Minibinder mutants against a Pseudomonas tail fiber assembly protein

The target is a tail fiber assembly protein from the Pseudomonas fluorescens group.

Target sequence: MLYYSPGTCGFYDDKINSDIPKDSIEVTGEERSALLAGQGSLKVIAINSEGRPVLVDRTVPPEQVAARSDIELESRTTTANAKILLLAGRVDTLSYLLSDKSEQPAAAEIAELPVCEAQLKAWRQYSVSLGRITSSDGWPQAPAWPDIPE

Starting binder sequence: SLEELKRAMDFVLAEFGVTDKSKVLFSYDPYAESITFTVEHEGKIVKITIYLLAEGIFNVTIEVDGEKETKRLRLR

A model of the two together, with the target as the first chain:
Amino acid sequence: MLYYSPGTCGFYDDKINSDIPKDSIEVTGEERSALLAGQGSLKVIAINSEGRPVLVDRTVPPEQVAARSDIELESRTTTANAKILLLAGRVDTLSYLLSDKSEQPAAAEIAELPVCEAQLKAWRQYSVSLGRITSSDGWPQAPAWPDIPE
Amino acid sequence: SLEELKRAMDFVLAEFGVTDKSKVLFSYDPYAESITFTVEHEGKIVKITIYLLAEGIFNVTIEVDGEKETKRLRLR
């Protein structure tokens, strides 16, 4: 008789093995061959609702996926806040330089302002998207992450 | 990565007083980004699974007698 033990994740043969785990389920040679052939990085053996060993897709425990999503959101939010602070300060300084003729702004400083303004707008839009992500249909198991600004 | 998970495993093993970490058998699951191992503690078999959440951040699941606990671990 051939067996599968969910507790040990092993196959047994009572003609070869002296100890068959108590949780073992009798399987046919065809079942064992199919399970062995299909098991790998994408599939694992699970017990279905009828008590039979079957191949299913590998999954990460949902609570671990959710924890990863929470950490990722925290990291992205921290980065966005830092970028916005830096860019807002630079835009403010450049705007002052361009508004006061006594400061004699350089051509590079004049050209820098619209670049910083575009970057600031992009990071602010990104921050808005992050603030809404926990209300999206895919949260937390498959978040629709906004693209990170350049 | 396996390297990050082994760092966390070494830390947890030290918390259990394990001195020869090279002899601890573990199972690495790259899809789940986890490492699983057992230790004997106070006469009981303790099953430990560590999940990588982000760089230096882990969930440590500890199972004893069918009861599970999860604790956050941060390594610098």

Every structure here, and every gain, loss or neutral effect, is a computed estimate rather than a measurement.

Entry: Leu53→Gln, binder against the target, a large predicted regression from the starting design. Leu53, on the binder's third strand, rests against Ala67, Arg68 and Ile71 of a target helix. With glutamine there, the binder has no reliable placement. That patch offers a methyl group, the carbon stem of an arginine and a branched hydrocarbon, so a polar amide is probably a poor partner for it.

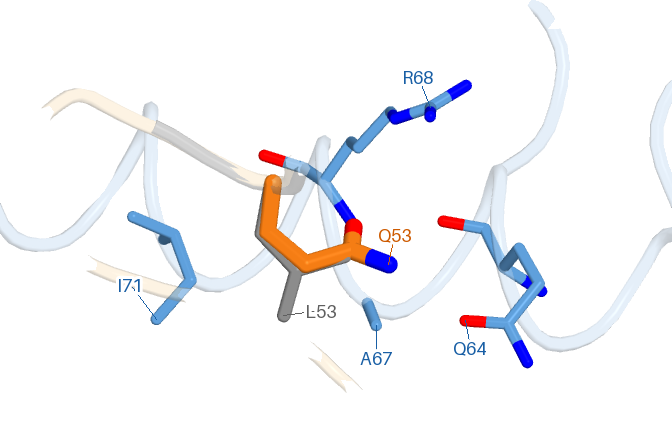
Leu53→Gln laid onto the earlier pose near target Ala67, Arg68 and Ile71, with the old side chain gray, the new one orange and target residues blue. These views use one predicted model apiece and draw its polar contacts as dashes; only those that persist from model to model count as bonds in the text.

In our computational screen, Tyr31→Lys, Tyr51→Glu and Leu53→Ile together are predicted to weaken binding greatly. Tyr31, in a binder loop, lies against target Arg58, Thr59 and Val60, while Tyr51 on the third strand covers target Pro61 and Gln64. The mutant trades both rings for charges and reshapes the side chain facing the helix. Its position on the target is uncertain, and no single replacement can be blamed.

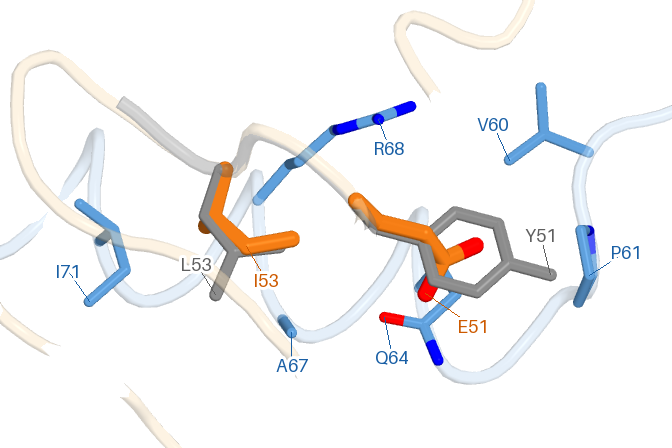
Leu53→Ile and Tyr51→Glu laid onto the earlier pose, with target Pro61, Gln64, Ala67, Arg68 and Ile71.

In the Leu2→Met, Phe26→Trp and Leu52→Lys mutant, the binder's predicted hold on the target is stronger. Neither Leu2 in the binder's first helix nor Phe26 on its first strand had a lasting contact. Now Met2 reaches target Ile47, and Trp26 lies against target Asn48 and Ser49, hydrogen bonding to Ser49 backbone to backbone. Lys52 keeps the backbone hydrogen bond that leucine made to target Arg68.

Nearby, binder Tyr28 settles against target Ile47 and forms a backbone hydrogen bond with it. Binder Tyr31 gains target Val44 and leaves Thr59, and binder Asp29 loses its salt bridge to target Arg58. Pairing of the binder's first strand with a target strand plausibly explains the gain, though the credit cannot be divided. All three replacements are carried forward.

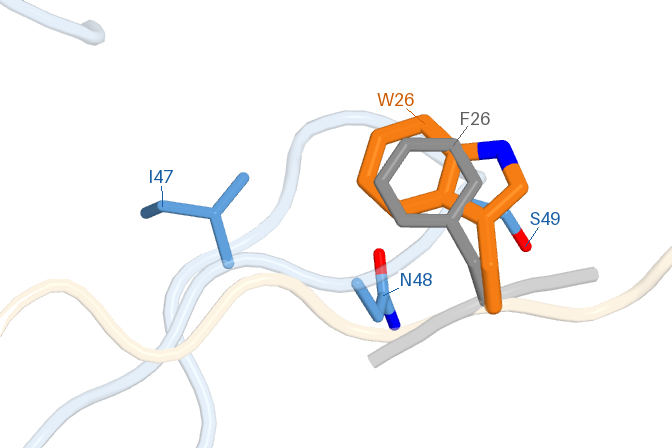
Phe26→Trp beside target Ile47, Asn48 and Ser49, with the old binder laid onto the new pose.

The complex between the target and the Leu53→Lys mutant is predicted to bind far less tightly than the best design so far. Leucine's contacts with target Ala67, Arg68 and Ile71 give way to an unresolved binding mode. Lysine has a hydrocarbon stem, but it would bring a positive charge close to Arg68. As with glutamine, a polar tip seems ill suited to this patch.

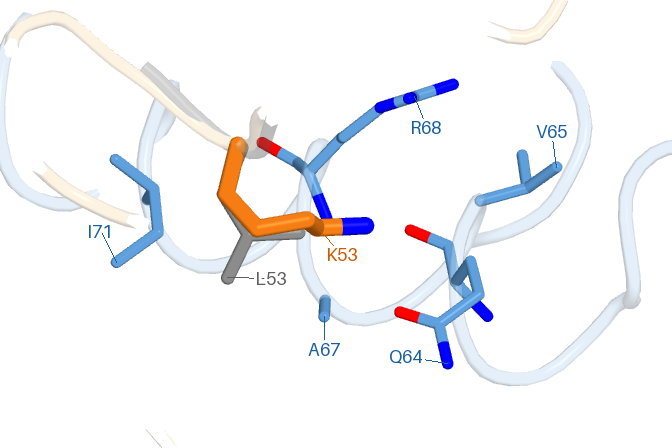
Leu53→Lys laid onto the earlier pose, with target Ala67, Arg68 and Ile71.

Entry: Leu53→Tyr, a large computed regression from the best design so far. The mutant finds no dependable position on the target. Tyrosine offers plenty of nonpolar surface to target Ala67 and Ile71, but it is longer and more rigid than leucine and ends in a hydroxyl. Taken with the earlier mutants, this suggests that size and shape matter here along with nonpolar character.

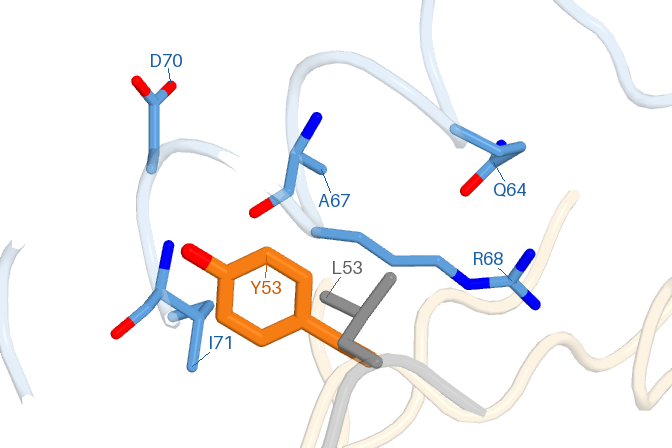
Leu53→Tyr laid onto the earlier pose, with target Ala67, Arg68, Asp70 and Ile71.

Our screen predicts that Glu33→Tyr weakens binding sharply. Glu33, on the binder's second strand, forms a salt bridge with target Arg68. Tyrosine still leans against that arginine but cannot pair with its charge. The binder shifts, so that Met2 leaves target Ile47 and Trp26 loses both target Asn48 and its backbone pairing with Ser49. The charge pair may help position the whole binder.

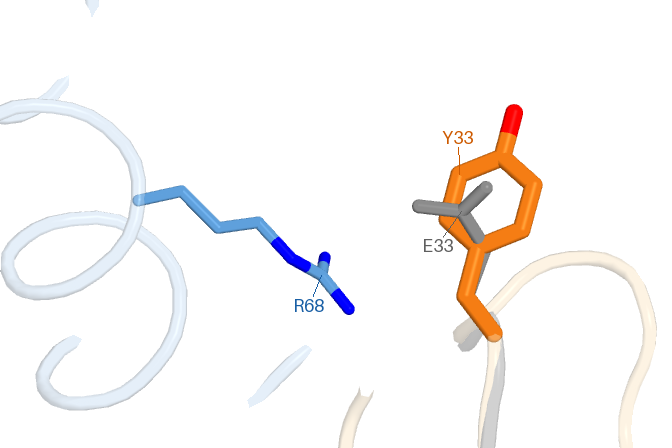
Glu33→Tyr beside target Arg68, with the old binder laid onto the new pose.

In the Tyr51→Gln mutant, the modelled hold on the target is much weaker. Tyr51 covers target Pro61 and Gln64, where a loop runs into the helix, and with glutamine the binder cannot be placed with any certainty. Aromatic rings stack well on proline, and a flexible amide probably cannot supply the same broad, flat surface.

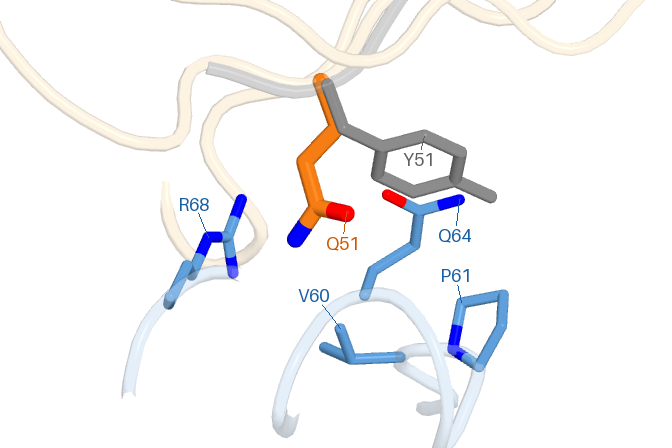
Tyr51→Gln laid onto the earlier pose, with target Val60, Pro61, Gln64 and Arg68.

The Ser27→Ile mutant is predicted to bind the target more tightly than the best design so far. Ser27, on the first strand, only grazes target Ile47 and Asn48, whereas isoleucine sits firmly against Asn48. Binder Pro30 and Tyr31 also reach target Cys9, while Tyr31 draws away from Arg58 and Val60. Isoleucine adds nonpolar surface and favors strand geometry, and either could steady the paired strands. The replacement is kept.

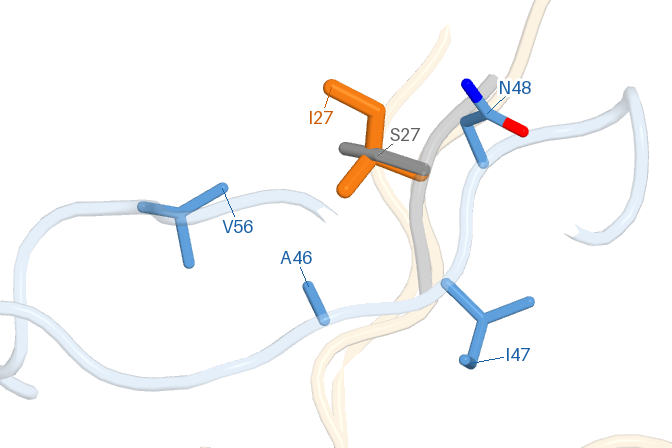
Ser27→Ile with target Ala46, Ile47, Asn48 and Val56.

Entry: Trp26→Arg, a steep predicted regression from the best design so far. Tryptophan's contacts with target Asn48 and Ser49 disappear, and arginine makes no lasting ones of its own. The binder moves, separating its Ile27 from target Asn48 and its Tyr28 from target Ile47. Binder Asp29 and Tyr31 regain target Arg58, but that does not compensate. Arginine has the same backbone groups as tryptophan, so the large ring probably helps hold the strand where its backbone can pair.

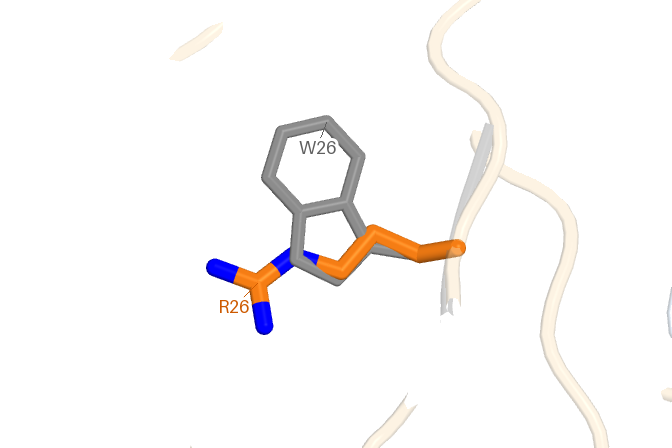
Trp26→Arg with the old binder laid onto the new pose and no target residue near enough to draw.

In our computational screen, Leu25→Asp is predicted to strengthen binding. Leu25, on the first strand, only brushes target Ser49, while aspartate forms a hydrogen bond with it. A short carboxylate is a natural partner for a serine in a loop, which offers leucine little to bury. The salt bridge from binder Glu33 to target Arg68, which comes and goes between models, also reappears. Asp25 is carried forward.

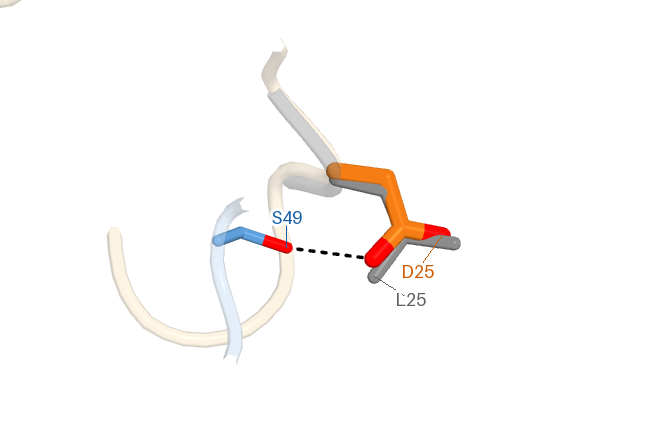
Leu25→Asp beside target Ser49.

In the Trp26→Tyr, Tyr51→Ser and Ile57→Leu mutant, the predicted hold is far weaker. The replacements shrink the ring against target Asn48 and Ser49, remove the ring over target Pro61 and Gln64, and alter a fourth-strand residue that only skims target Ile71. No trustworthy placement emerges. Losing Tyr51 could be enough, judging by the glutamine mutant, so this says little about Tyr26 or Leu57 individually.

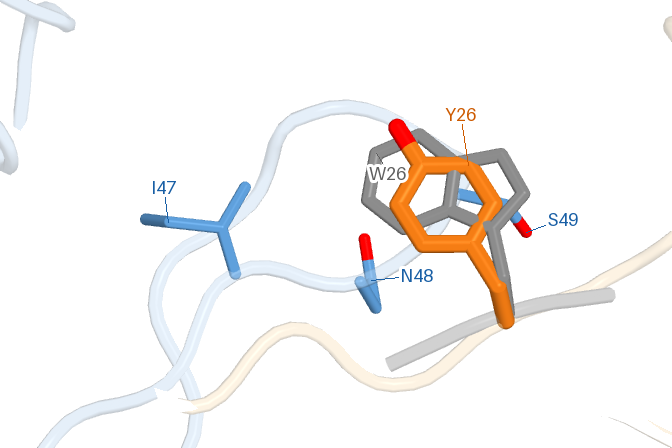
Trp26→Tyr laid onto the earlier pose, with target Ile47, Asn48 and Ser49.

The complex with the Tyr31→Asp mutant is computed to bind much less tightly than the best design so far. In the current model, Tyr31 lies against target Val44 and is back in contact with Arg58. Aspartate still touches Val44 and makes a salt bridge with Arg58, so the contacts alone do not explain so large a drop. Possibly the ring covers the valine and the arginine's stem better, and a charge beside valine is costly to strip of water.

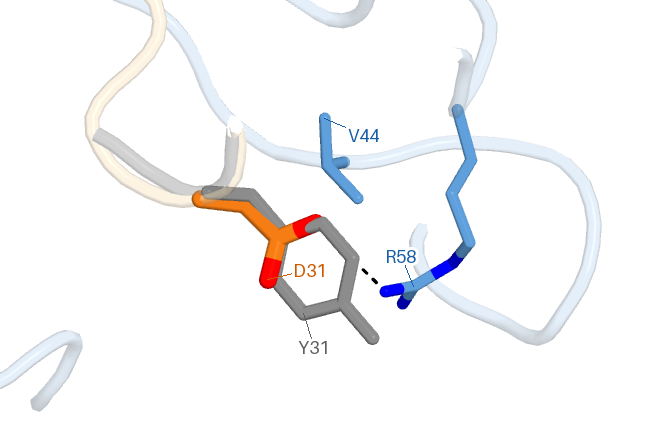
Tyr31→Asp with target Val44 and Arg58.

Entry: Glu33→Leu, Tyr51→Glu and Arg72→Asn, a large predicted regression from the best design so far. The mutant gives up the carboxylate that pairs with target Arg68 and the ring on target Pro61 and Gln64. Arg72, on the binder's fifth strand, had only a glancing contact with target Ala67 and Ile71. The new binding mode is uncertain. The result agrees with the single mutants at positions 33 and 51, but isolates none of these replacements.

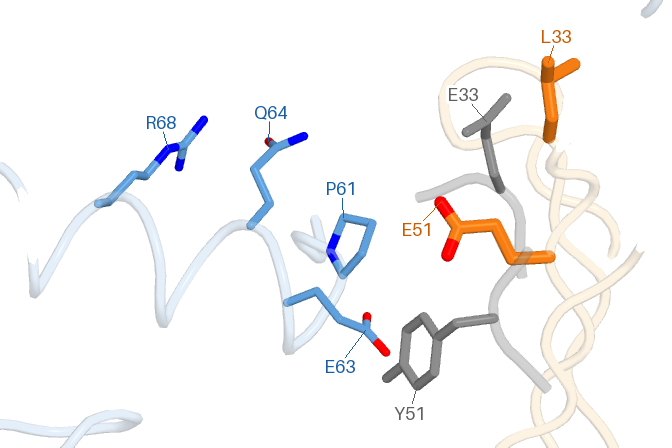
Tyr51→Glu and Glu33→Leu with target Pro61, Glu63, Gln64 and Arg68.

Our screen predicts that Lys21→Ser leaves binding about unchanged. Neither side chain makes a lasting target contact from this binder loop. Elsewhere, binder Met2, Ile27 and Pro30 lose touch with target Ile47, Asn48 and Cys9, respectively, which suggests that these contacts can loosen at little cost. Lys21 stays.

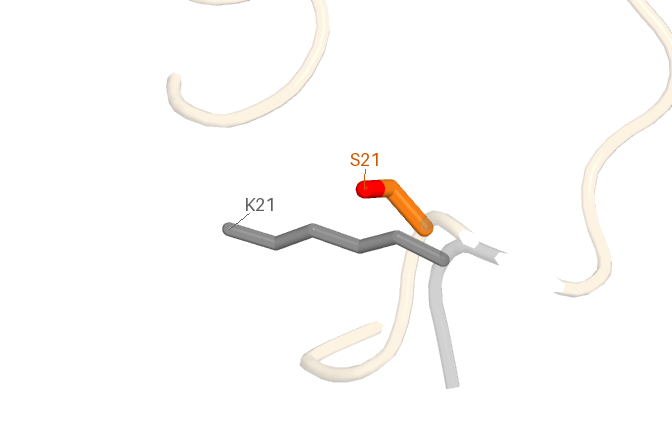
Lys21→Ser, with no target residue close enough to draw.

In the Glu15→Lys mutant, the modelled hold on the target is essentially the same. Position 15 lies in the binder's first helix, and neither residue engages the target. The charge reversal is probably tolerated because it has no partner across the interface. Glu15 is retained.

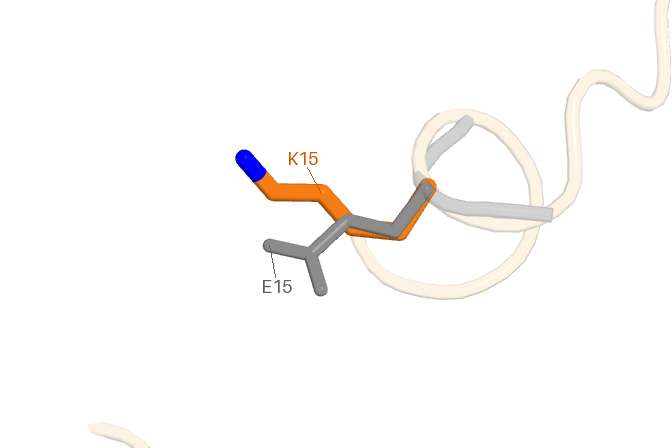
Glu15→Lys, with no target residue within drawing range.

The Glu33→Arg, Tyr51→Asn and Ile57→Arg mutant is predicted to bind far less tightly than the best design so far. The binder shifts: Arg33 only grazes target Glu63, Asn51 meets target Pro62 instead of Pro61 and Gln64, and Arg57 loses isoleucine's faint contact with target Ile71. Binder Ala32 and Lys52 lose their backbone hydrogen bonds to target Arg68, and Leu53 leaves target Ala67. Repulsion between Arg33 and Arg68 and the missing ring are both plausible causes, and cannot be separated here.

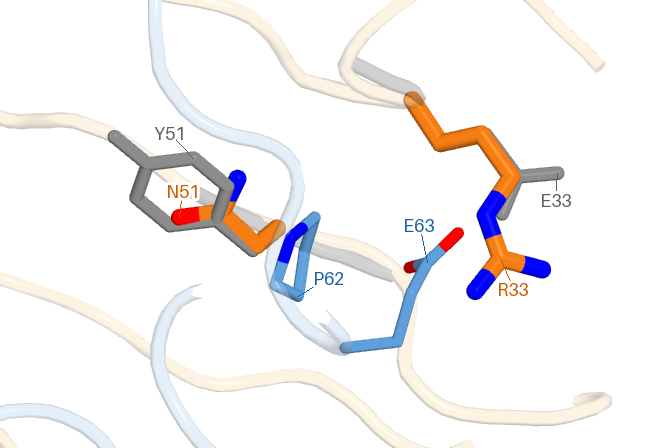
Tyr51→Asn and Glu33→Arg near target Pro62 and Glu63, with the old binder laid onto the new pose.

Entry: Phe16→Tyr, no appreciable predicted change from the best design so far. This residue of the first helix has no stable target contact with or without the hydroxyl. Binder Pro30 slips off target Cys9, again at no evident cost. Phe16 stays.

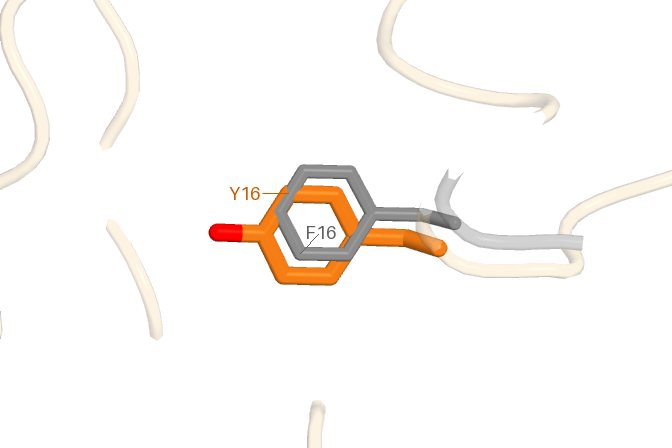
Phe16→Tyr, with no target residue near enough to draw.

In our computational screen, Arg76→Asn is predicted to leave binding much as it was. Neither residue holds on to the target from the binder's C-terminal tail, so the charge there appears to contribute little. Arg76 is retained.

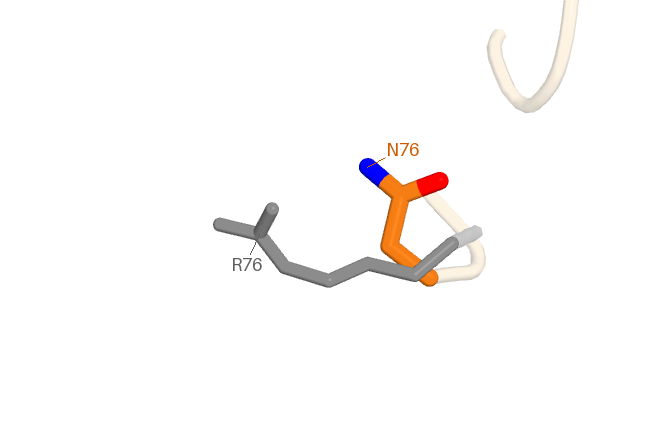
Arg76→Asn, with no target residue close enough to show.

The best design overall carries Leu2→Met, Leu25→Asp, Phe26→Trp, Ser27→Ile and Leu52→Lys. It is predicted to bind far better than the starting design, and its interface is modelled with confidence.

Final binder sequence: SMEELKRAMDFVLAEFGVTDKSKVDWIYDPYAESITFTVEHEGKIVKITIYKLAEGIFNVTIEVDGEKETKRLRLR

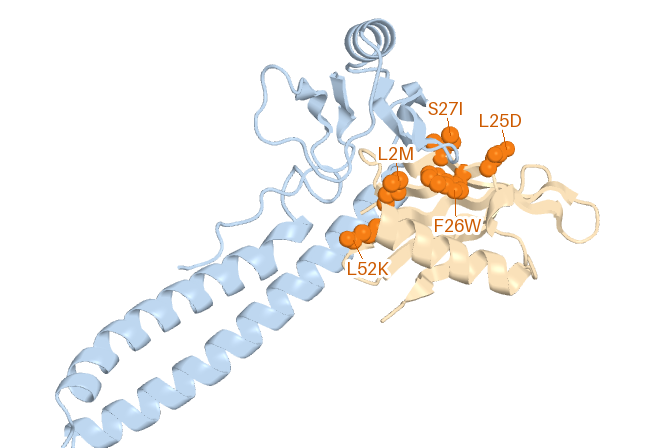
The whole final complex, with the target pale blue, the binder pale orange and the side chains that differ from the start as orange spheres.

The predictions favor a binder that grips the target's helix and a neighboring strand together. At the helix, they favor leucine at binder position 53 against target Ala67, Arg68 and Ile71, a tyrosine ring at 51 over Pro61 and Gln64, and an acidic residue at 33 facing Arg68. Backbone hydrogen bonds from binder residues 32, 33 and 52 also hold Arg68, and binder Asn59 hydrogen bonds to Gln64.

Along the strand, they favor backbone pairing from binder positions 26 and 28 to target Ser49 and Ile47. The preferred side chains are a short hydrogen bond acceptor such as aspartate at 25, the large ring of tryptophan at 26 and a branched nonpolar residue such as isoleucine at 27. Tyrosine at 31 connects the two regions by lying against target Val44 and Arg58.

The predictions argue against polar or bulky residues at 53, giving up the ring at 51, removing the charge at 33, and putting arginine at 26 or aspartate at 31, even where a new salt bridge results. The replacements tried away from the interface, at 15, 16, 21 and 76, make little predicted difference.